# Editing a nanobody against Amoebiasin-1

The nanobody covers a stretch of β-strands on Amoebiasin-1, from *Entamoeba histolytica*, together with neighboring loops. This surface offers hydrophobic side chains, polar groups and exposed backbone. All complexes here are models, and the binding outcomes drawn from them are predictions, not measurements.

Target sequence: MSLTEDNNNTTITIAKGENKEIILHGNPTTGYSWVVDSCEGLSNTVEYVADQHAPGICGCGGKYHIKITGTQTGEGKIVLVYRRPWAPNANDRTFTLKVNVQ

Starting nanobody: ELQLVESGGGLVQAGGSLTVSCAASGFVDGIVGIGWSRQAPGKERELVAMINQFGYITYADTVEGRFTISRDNAKNTLYLQMNSLKPEDTAMYYCVALARVRRGLKSKTKVYWGQGTQVTVSG

Co-folded model of the target and the binder:
Amino acid sequence: MSLTEDNNNTTITIAKGENKEIILHGNPTTGYSWVVDSCEGLSNTVEYVADQHAPGICGCGGKYHIKITGTQTGEGKIVLVYRRPWAPNANDRTFTLKVNVQ
Amino acid sequence: ELQLVESGGGLVQAGGSLTVSCAASGFVDGIVGIGWSRQAPGKERELVAMINQFGYITYADTVEGRFTISRDNAKNTLYLQMNSLKPEDTAMYYCVALARVRRGLKSKTKVYWGQGTQVTVSG
Repeated sequence: MSLTEDNNNTTITIAKGENKEIILHGNPTTGYSWVVDSCEGLSNTVEYVADQHAPGICGCGGKYHIKITGTQTGEGKIVLVYRRPWAPNANDRTFTLKVNVQ
Repeated sequence: ELQLVESGGGLVQAGGSLTVSCAASGFVDGIVGIGWSRQAPGKERELVAMINQFGYITYADTVEGRFTISRDNAKNTLYLQMNSLKPEDTAMYYCVALARVRRGLKSKTKVYWGQGTQVTVSG
């Protein structure tokens, strides 16, 4: 089961070695992308999949797939920020997830 | 640590062309984006062009159509081809990367800057 923007600032519990996927919307043609700002007690990978759209329409964005794995028992955390490169903004969107690894 | 070294700046006439280069060396756990920023006298640094880890390229509106970013992975070198240069393009051009760094069980994203290469466009 995948997590989405609705799971921002929540806590989940997973078994050690269990995988979870976070799916967030974004559009890298705008200069913004979801970046793992920090990650603790978890491993992660990030992939981007553009959405399909009608011919002649571009710049519509897609989905970032962030896969996390519980690597150490205890409390883990991942913080993602939707940001432009090298120019952080206080209003940048964030996604924070606490992960209890058992 | 990632090190970025720019070269190729200089004096060029308006309407002319110039290519600047950035050699990348050192170790990071992953590059999230790499590109060019510039700072004109009295102005803040601004994004010029960037390639993210998925290959998407972003240009500032002021340079789109005139500048082309590219990279040669075999040489670990990033390029900015600048055509149709204007006096307003005069600036210090910085290579910049956003990269992940791991320390133990924690990882963070960090920005790495080169020292810059000066481009001066005269009329």

Residues are numbered sequentially along each chain, not by an antibody scheme. Every edit is to the binder, whose variable loops are called CDR1, CDR2 and CDR3. Each variant is built from, and compared with, the best design so far.

## p.Gln53Ile

Q: What does p.Gln53Ile do in CDR2?

A: It is computed to be strongly unfavorable, so the starting design stays. Binder Gln53 only grazes target Val46, yet with isoleucine the nanobody cannot be placed reliably. That faint contact does not explain so large an effect.

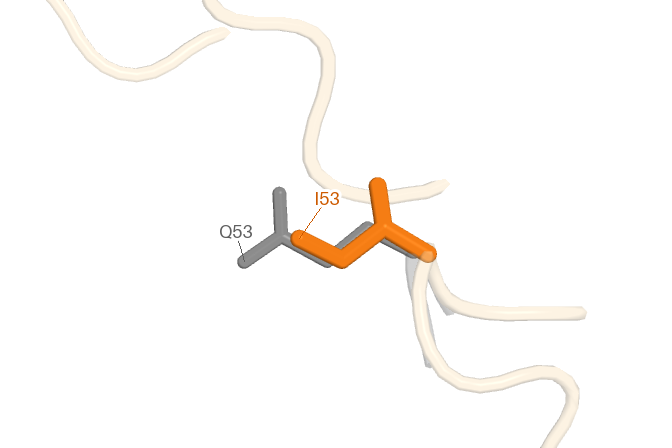
The p.Gln53Ile site, with the old binder overlaid on the new pose, shows the old side chain in gray and the new in orange; target residues, otherwise blue, are too distant to draw. In every panel, a dashed line is a polar contact in that particular model; the text counts only contacts that most of the models share.

## p.Val32Asn + p.Gly33Gln + p.Thr58Tyr

Q: How does p.Val32Asn + p.Gly33Gln + p.Thr58Tyr fare?

A: This combination is computed to be strongly unfavorable and is dropped. Beforehand, CDR1 Val32 rests on target Val35, CDR1 Gly33 brushes target Trp86, and CDR2 Thr58 meets target Gly31. The variant has no dependable pose, and no single edit can be blamed.

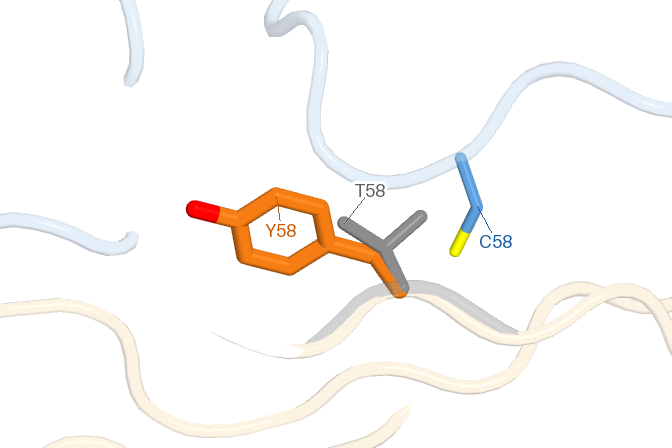
The p.Thr58Tyr edit appears with target Cys58, the old binder overlaid on the new pose.

## p.Tyr56Trp + p.Leu105Ser + p.Lys106Arg

Q: What follows from p.Tyr56Trp + p.Leu105Ser + p.Lys106Arg?

A: The result is computed to be about neutral, and the edits are not kept. CDR2 Trp56 covers target Pro28, Thr29 and Tyr48, as tyrosine does. In CDR3, Ser105 trades packing against target Gln72 for a hydrogen bond and retains the backbone bond to target Gly41, while binder Arg106 loosens contact with target Glu40.

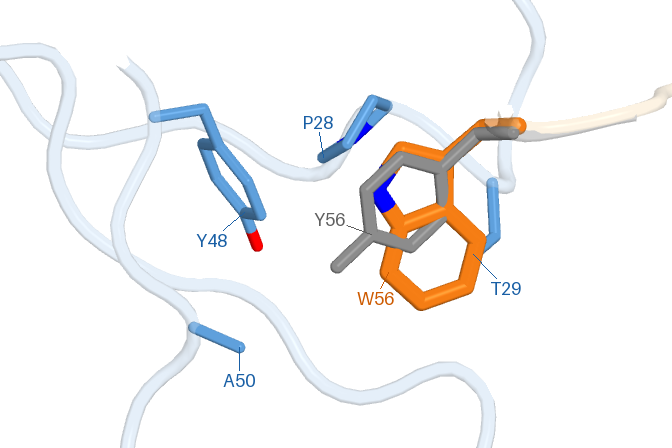
The p.Tyr56Trp edit is shown with target Pro28, Thr29, Tyr48 and Ala50.

## p.Thr58Phe

Q: What is the effect of p.Thr58Phe in CDR2?

A: Computed to be favorable, it becomes the best design so far. Threonine lies against target Gly31 alone, whereas phenylalanine also reaches target Thr30 and Arg84. The broad ring probably buries more backbone and arginine surface. Elsewhere, binder Met50 gains target Gly31, and binder Val111 loses target Trp86.

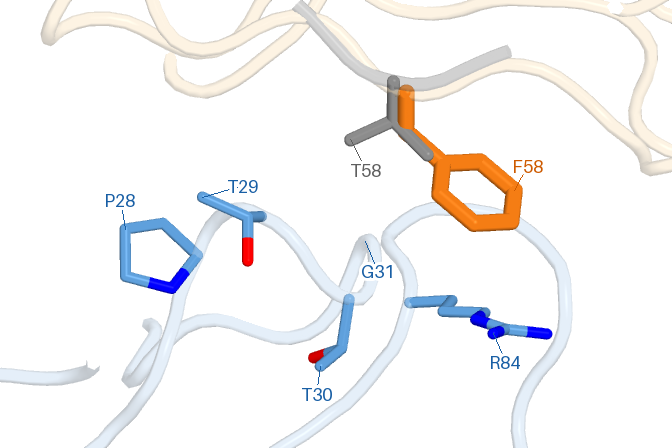
Target Pro28, Thr29, Thr30, Gly31 and Arg84 are drawn around p.Thr58Phe.

## p.Gly33Gln + p.Arg100Gln + p.Lys106Thr

Q: How does the design respond to p.Gly33Gln + p.Arg100Gln + p.Lys106Thr?

A: The set is computed to be favorable and is carried forward. Unlike glycine, CDR1 Gln33 hydrogen-bonds to target Ser33 and leans on target Pro85. CDR3 Gln100 settles against target Val36, where arginine only skims target Asn44, and binder Thr106 eases off target Glu40.

The new contacts may explain the gain, but no edit is isolated. Gln33 also occurs in an earlier, rejected combination, so its context evidently matters.

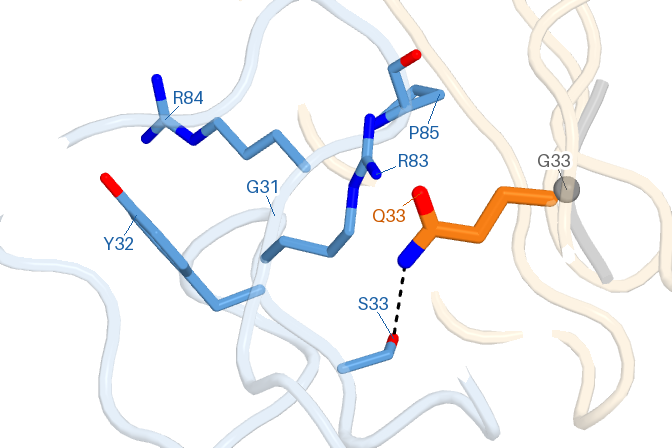
The p.Gly33Gln edit is shown with target residues including Ser33, Arg83, Arg84 and Pro85.

## p.Leu105Arg

Q: What does p.Leu105Arg do in CDR3?

A: It is computed to be roughly neutral and is not adopted. Arginine keeps the backbone bond to target Gly41, adding a salt bridge to target Glu40 and hydrogen bonds to target Gln72 and the Glu75 backbone. Losses elsewhere, including the bond from binder Asn52 to target Ser33, may offset these gains.

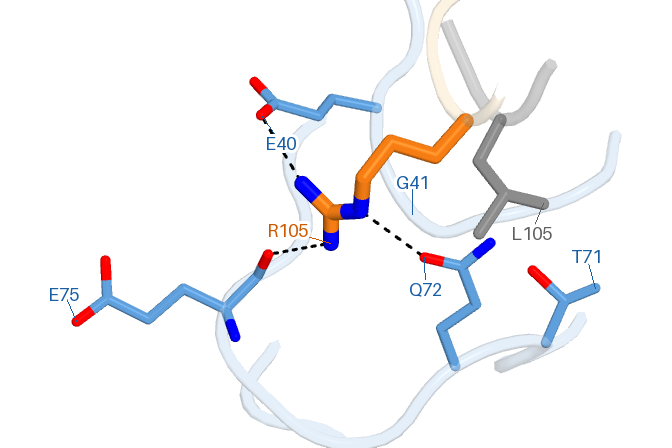
Target Glu40, Gly41, Thr71, Gln72 and Glu75 accompany p.Leu105Arg.

## p.Asp29Ser + p.Arg103Thr + p.Leu105Arg

Q: What comes of p.Asp29Ser + p.Arg103Thr + p.Leu105Arg?

A: Binding is computed to be essentially unchanged, so the best design so far stands. Binder positions 29 in CDR1 and 103 in CDR3 make no lasting target contact before or after. Binder Arg105 again pairs with target Glu40, without evident net benefit.

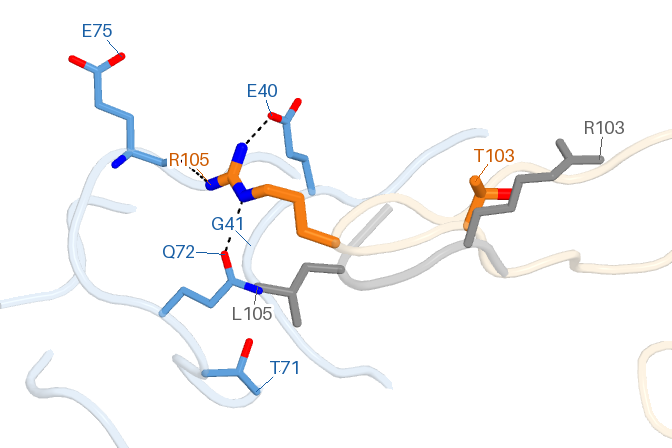
The p.Leu105Arg and p.Arg103Thr edits appear with target residues including Glu40, Gln72 and Glu75.

## p.Phe54Gly

Q: What happens with p.Phe54Gly in CDR2?

A: The edit is computed to be unfavorable and is discarded. Binder Phe54 nestles against target Val46, Glu47, Tyr48 and Tyr64. Glycine holds none of these contacts and the pose shifts, suggesting that the ring anchors the binder on this largely hydrophobic patch.

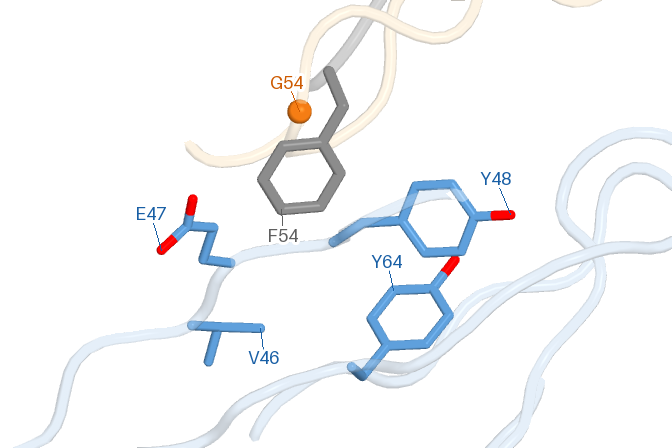
The p.Phe54Gly edit is shown with target Val46, Glu47, Tyr48 and Tyr64.

## p.Met50Phe + p.Ile57Ser + p.Thr109Tyr

Q: How does p.Met50Phe + p.Ile57Ser + p.Thr109Tyr compare?

A: Computed to be highly unfavorable, it is set aside. Before editing, CDR2 Met50 touches target Gly31 and Pro85, CDR2 Ile57 grazes target Thr29, and CDR3 Thr109 bonds to the target backbone at Val36 and Asp37. Two new rings might crowd the interface, but there is no trustworthy pose to check.

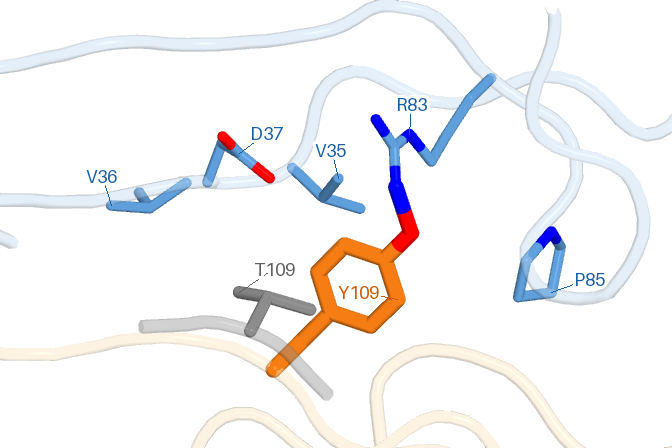
Target Val35, Val36, Asp37, Arg83 and Pro85 are drawn around p.Thr109Tyr.

## p.Met50Gln + p.Phe54Met + p.Lys108Tyr

Q: Where does p.Met50Gln + p.Phe54Met + p.Lys108Tyr lead?

A: This variant is computed to be strongly unfavorable and is not kept. It alters the CDR2 residues facing target Pro85 and Tyr48, plus CDR3 Lys108, which lightly touches target Asp37 and Ser38. No reliable pose emerges. Losing the ring of binder Phe54 may contribute, as the glycine variant suggests.

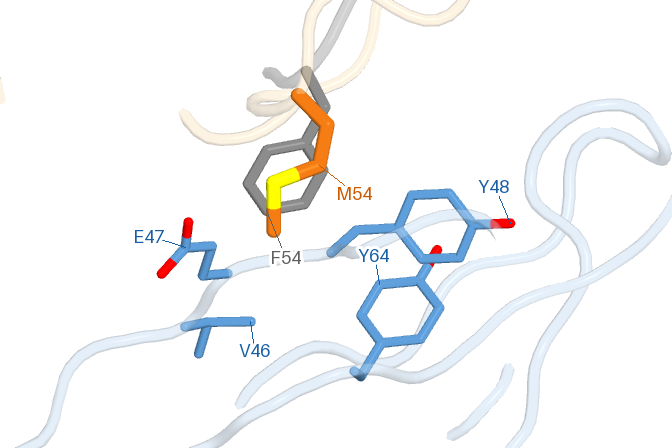
The p.Phe54Met edit appears with target Val46, Glu47, Tyr48 and Tyr64.

## p.Met50Val + p.Arg103Thr + p.Leu105Arg

Q: What results from p.Met50Val + p.Arg103Thr + p.Leu105Arg?

A: Together the edits are computed to be favorable, and all are kept. CDR2 Val50 retains target Pro85 but gives up target Gly31. In CDR3, Thr103 makes no steady contact, while Arg105 adds a hydrogen bond to target Gln72.

Both CDR3 edits occur in an earlier neutral variant, which hints that compact valine matters, though it is not tested alone.

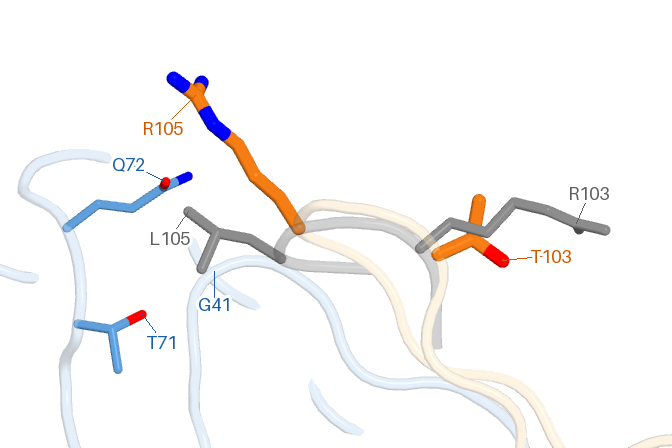
The p.Leu105Arg and p.Arg103Thr edits are shown with target Gly41, Thr71 and Gln72.

## p.Phe58Leu + p.Lys108Leu + p.Val111Tyr

Q: How does p.Phe58Leu + p.Lys108Leu + p.Val111Tyr turn out?

A: It is computed to be highly unfavorable and is dropped. CDR2 Leu58 meets target Pro85 instead of the target's Thr29 to Gly31 stretch and Arg84. In CDR3, Leu108 keeps target Ser38, and Tyr111 gains target Trp86. Losing the ring at binder position 58 is a plausible cause, though not isolated here.

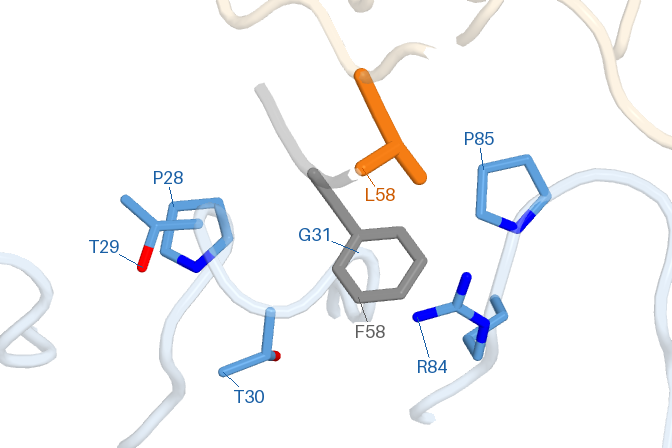
Target Pro28 to Gly31, Arg84 and Pro85 accompany p.Phe58Leu.

## p.Gln100His

Q: What does p.Gln100His change in CDR3?

A: The swap is computed to be unfavorable, so glutamine stays. Both side chains touch target Val36, but histidine lacks the hydrogen bond to target Asn44 that glutamine makes in the best design so far. The flexible amide probably reaches that partner more easily.

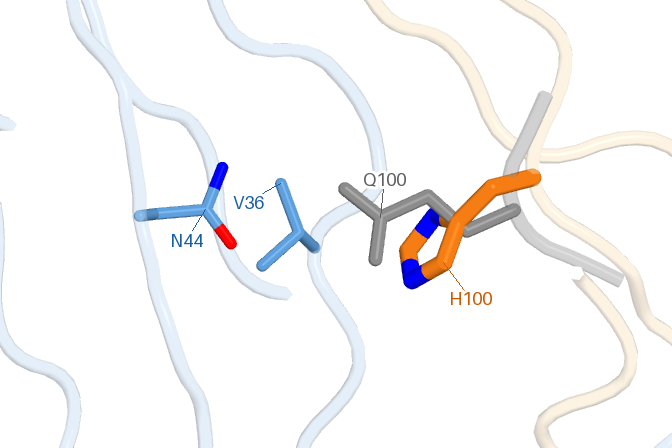
The p.Gln100His edit appears with target Val36 and Asn44.

## p.Gly30Ser + p.Val50Met + p.Phe58Tyr

Q: What is the outcome of p.Gly30Ser + p.Val50Met + p.Phe58Tyr?

A: The trio is computed to be unfavorable and is left behind. CDR1 position 30 still has no stable target contact. In CDR2, Met50 adds target Trp86, while Tyr58 hydrogen-bonds to target Arg84 but loses target Thr29. Binder Gln33 also loses its bond to the target's Arg83 backbone. The edits' separate effects are unresolved.

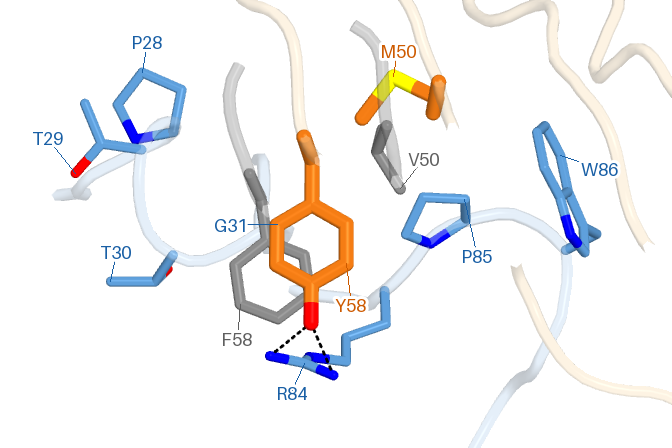
The p.Phe58Tyr and p.Val50Met edits are shown with target Pro28 to Gly31 and Arg84 to Trp86.

## p.Phe58Gln

Q: How does p.Phe58Gln fare in CDR2?

A: It is computed to be strongly unfavorable, and phenylalanine remains. Close contact with target Thr29, Thr30, Gly31 and Arg84 gives way to glancing touches on target Pro28, Gly31 and Arg84. This patch appears to prefer a broad, nonpolar ring to a flexible amide.

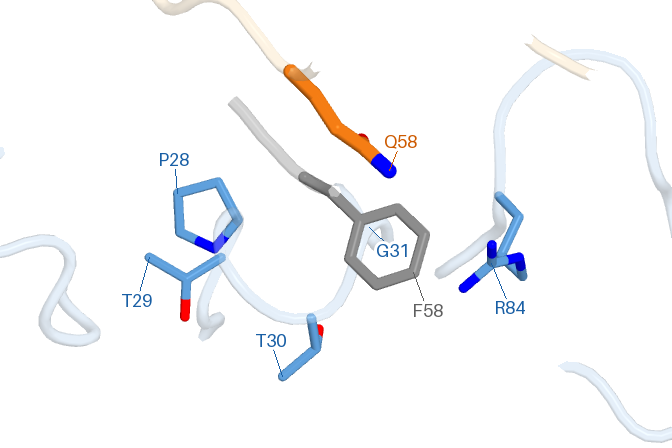
Target Pro28 to Gly31 and Arg84 are drawn around p.Phe58Gln.

## p.Thr109Asn

Q: What follows from p.Thr109Asn in CDR3?

A: Computed to be highly unfavorable, the edit is rejected. Asparagine preserves the hydrogen bonds to the target backbone at Val36 and Asp37, so local contacts do not explain the drop. Binder Val32 and Gln33 lose contacts, hinting that threonine's branched shape helps seat the wider interface.

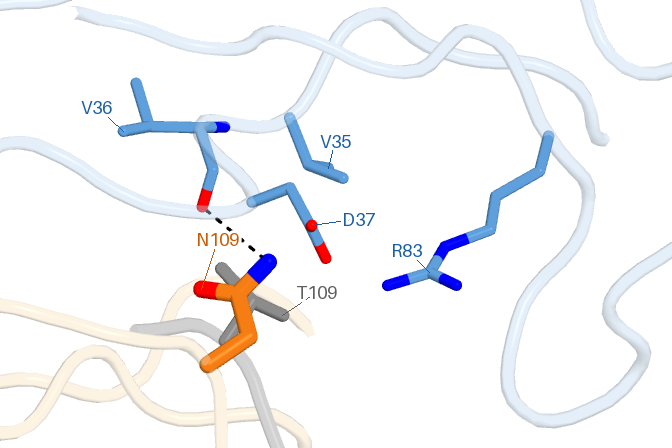
The p.Thr109Asn edit appears with target Val35, Val36, Asp37 and Arg83.

## The resulting design

The best design overall carries p.Gly33Gln + p.Met50Val + p.Thr58Phe + p.Arg100Gln + p.Arg103Thr + p.Leu105Arg + p.Lys106Thr. It is computed to be far more favorable than the start, with a confidently modeled interface.

Final sequence: ELQLVESGGGLVQAGGSLTVSCAASGFVDGIVQIGWSRQAPGKERELVAVINQFGYIFYADTVEGRFTISRDNAKNTLYLQMNSLKPEDTAMYYCVALAQVRTGRTSKTKVYWGQGTQVTVSG

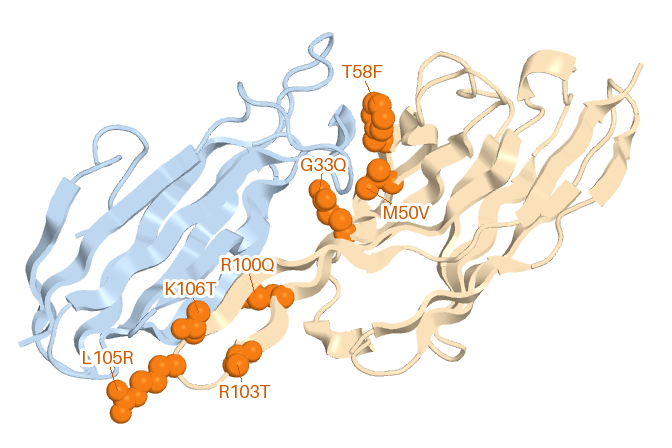
The whole final complex shows the target in pale blue and the binder in pale orange, with changed side chains as orange spheres.

## What this target wants from a binder

In CDR2, the predictions favor phenylalanine at position 54, against target Val46 to Tyr48 and Tyr64, and at position 58, across target Thr29 to Gly31 and Arg84. Binder position 56 appears to accept tyrosine or tryptophan. Compact Val50 against target Pro85 is favored in combination with other edits.

Among polar contacts, the models favor binder Gln100 reaching target Asn44 and, within a combination, binder Gln33 bonding to target Ser33 and the Arg83 backbone. CDR3 positions 105, 107 and 109 pair backbone to backbone with target Gly41, Cys39 and Asp37. Binder position 105 tolerates varied side chains, whereas 109 strongly prefers threonine to asparagine. The binder's framework residues Arg45 and Trp113 cover target Trp86.

The predictions argue against removing either phenylalanine ring, and against Ile53, His100 or Asn109 in the binder. An added salt bridge or hydrogen bond need not improve predicted binding, so each is best judged alongside what the rest of the interface loses.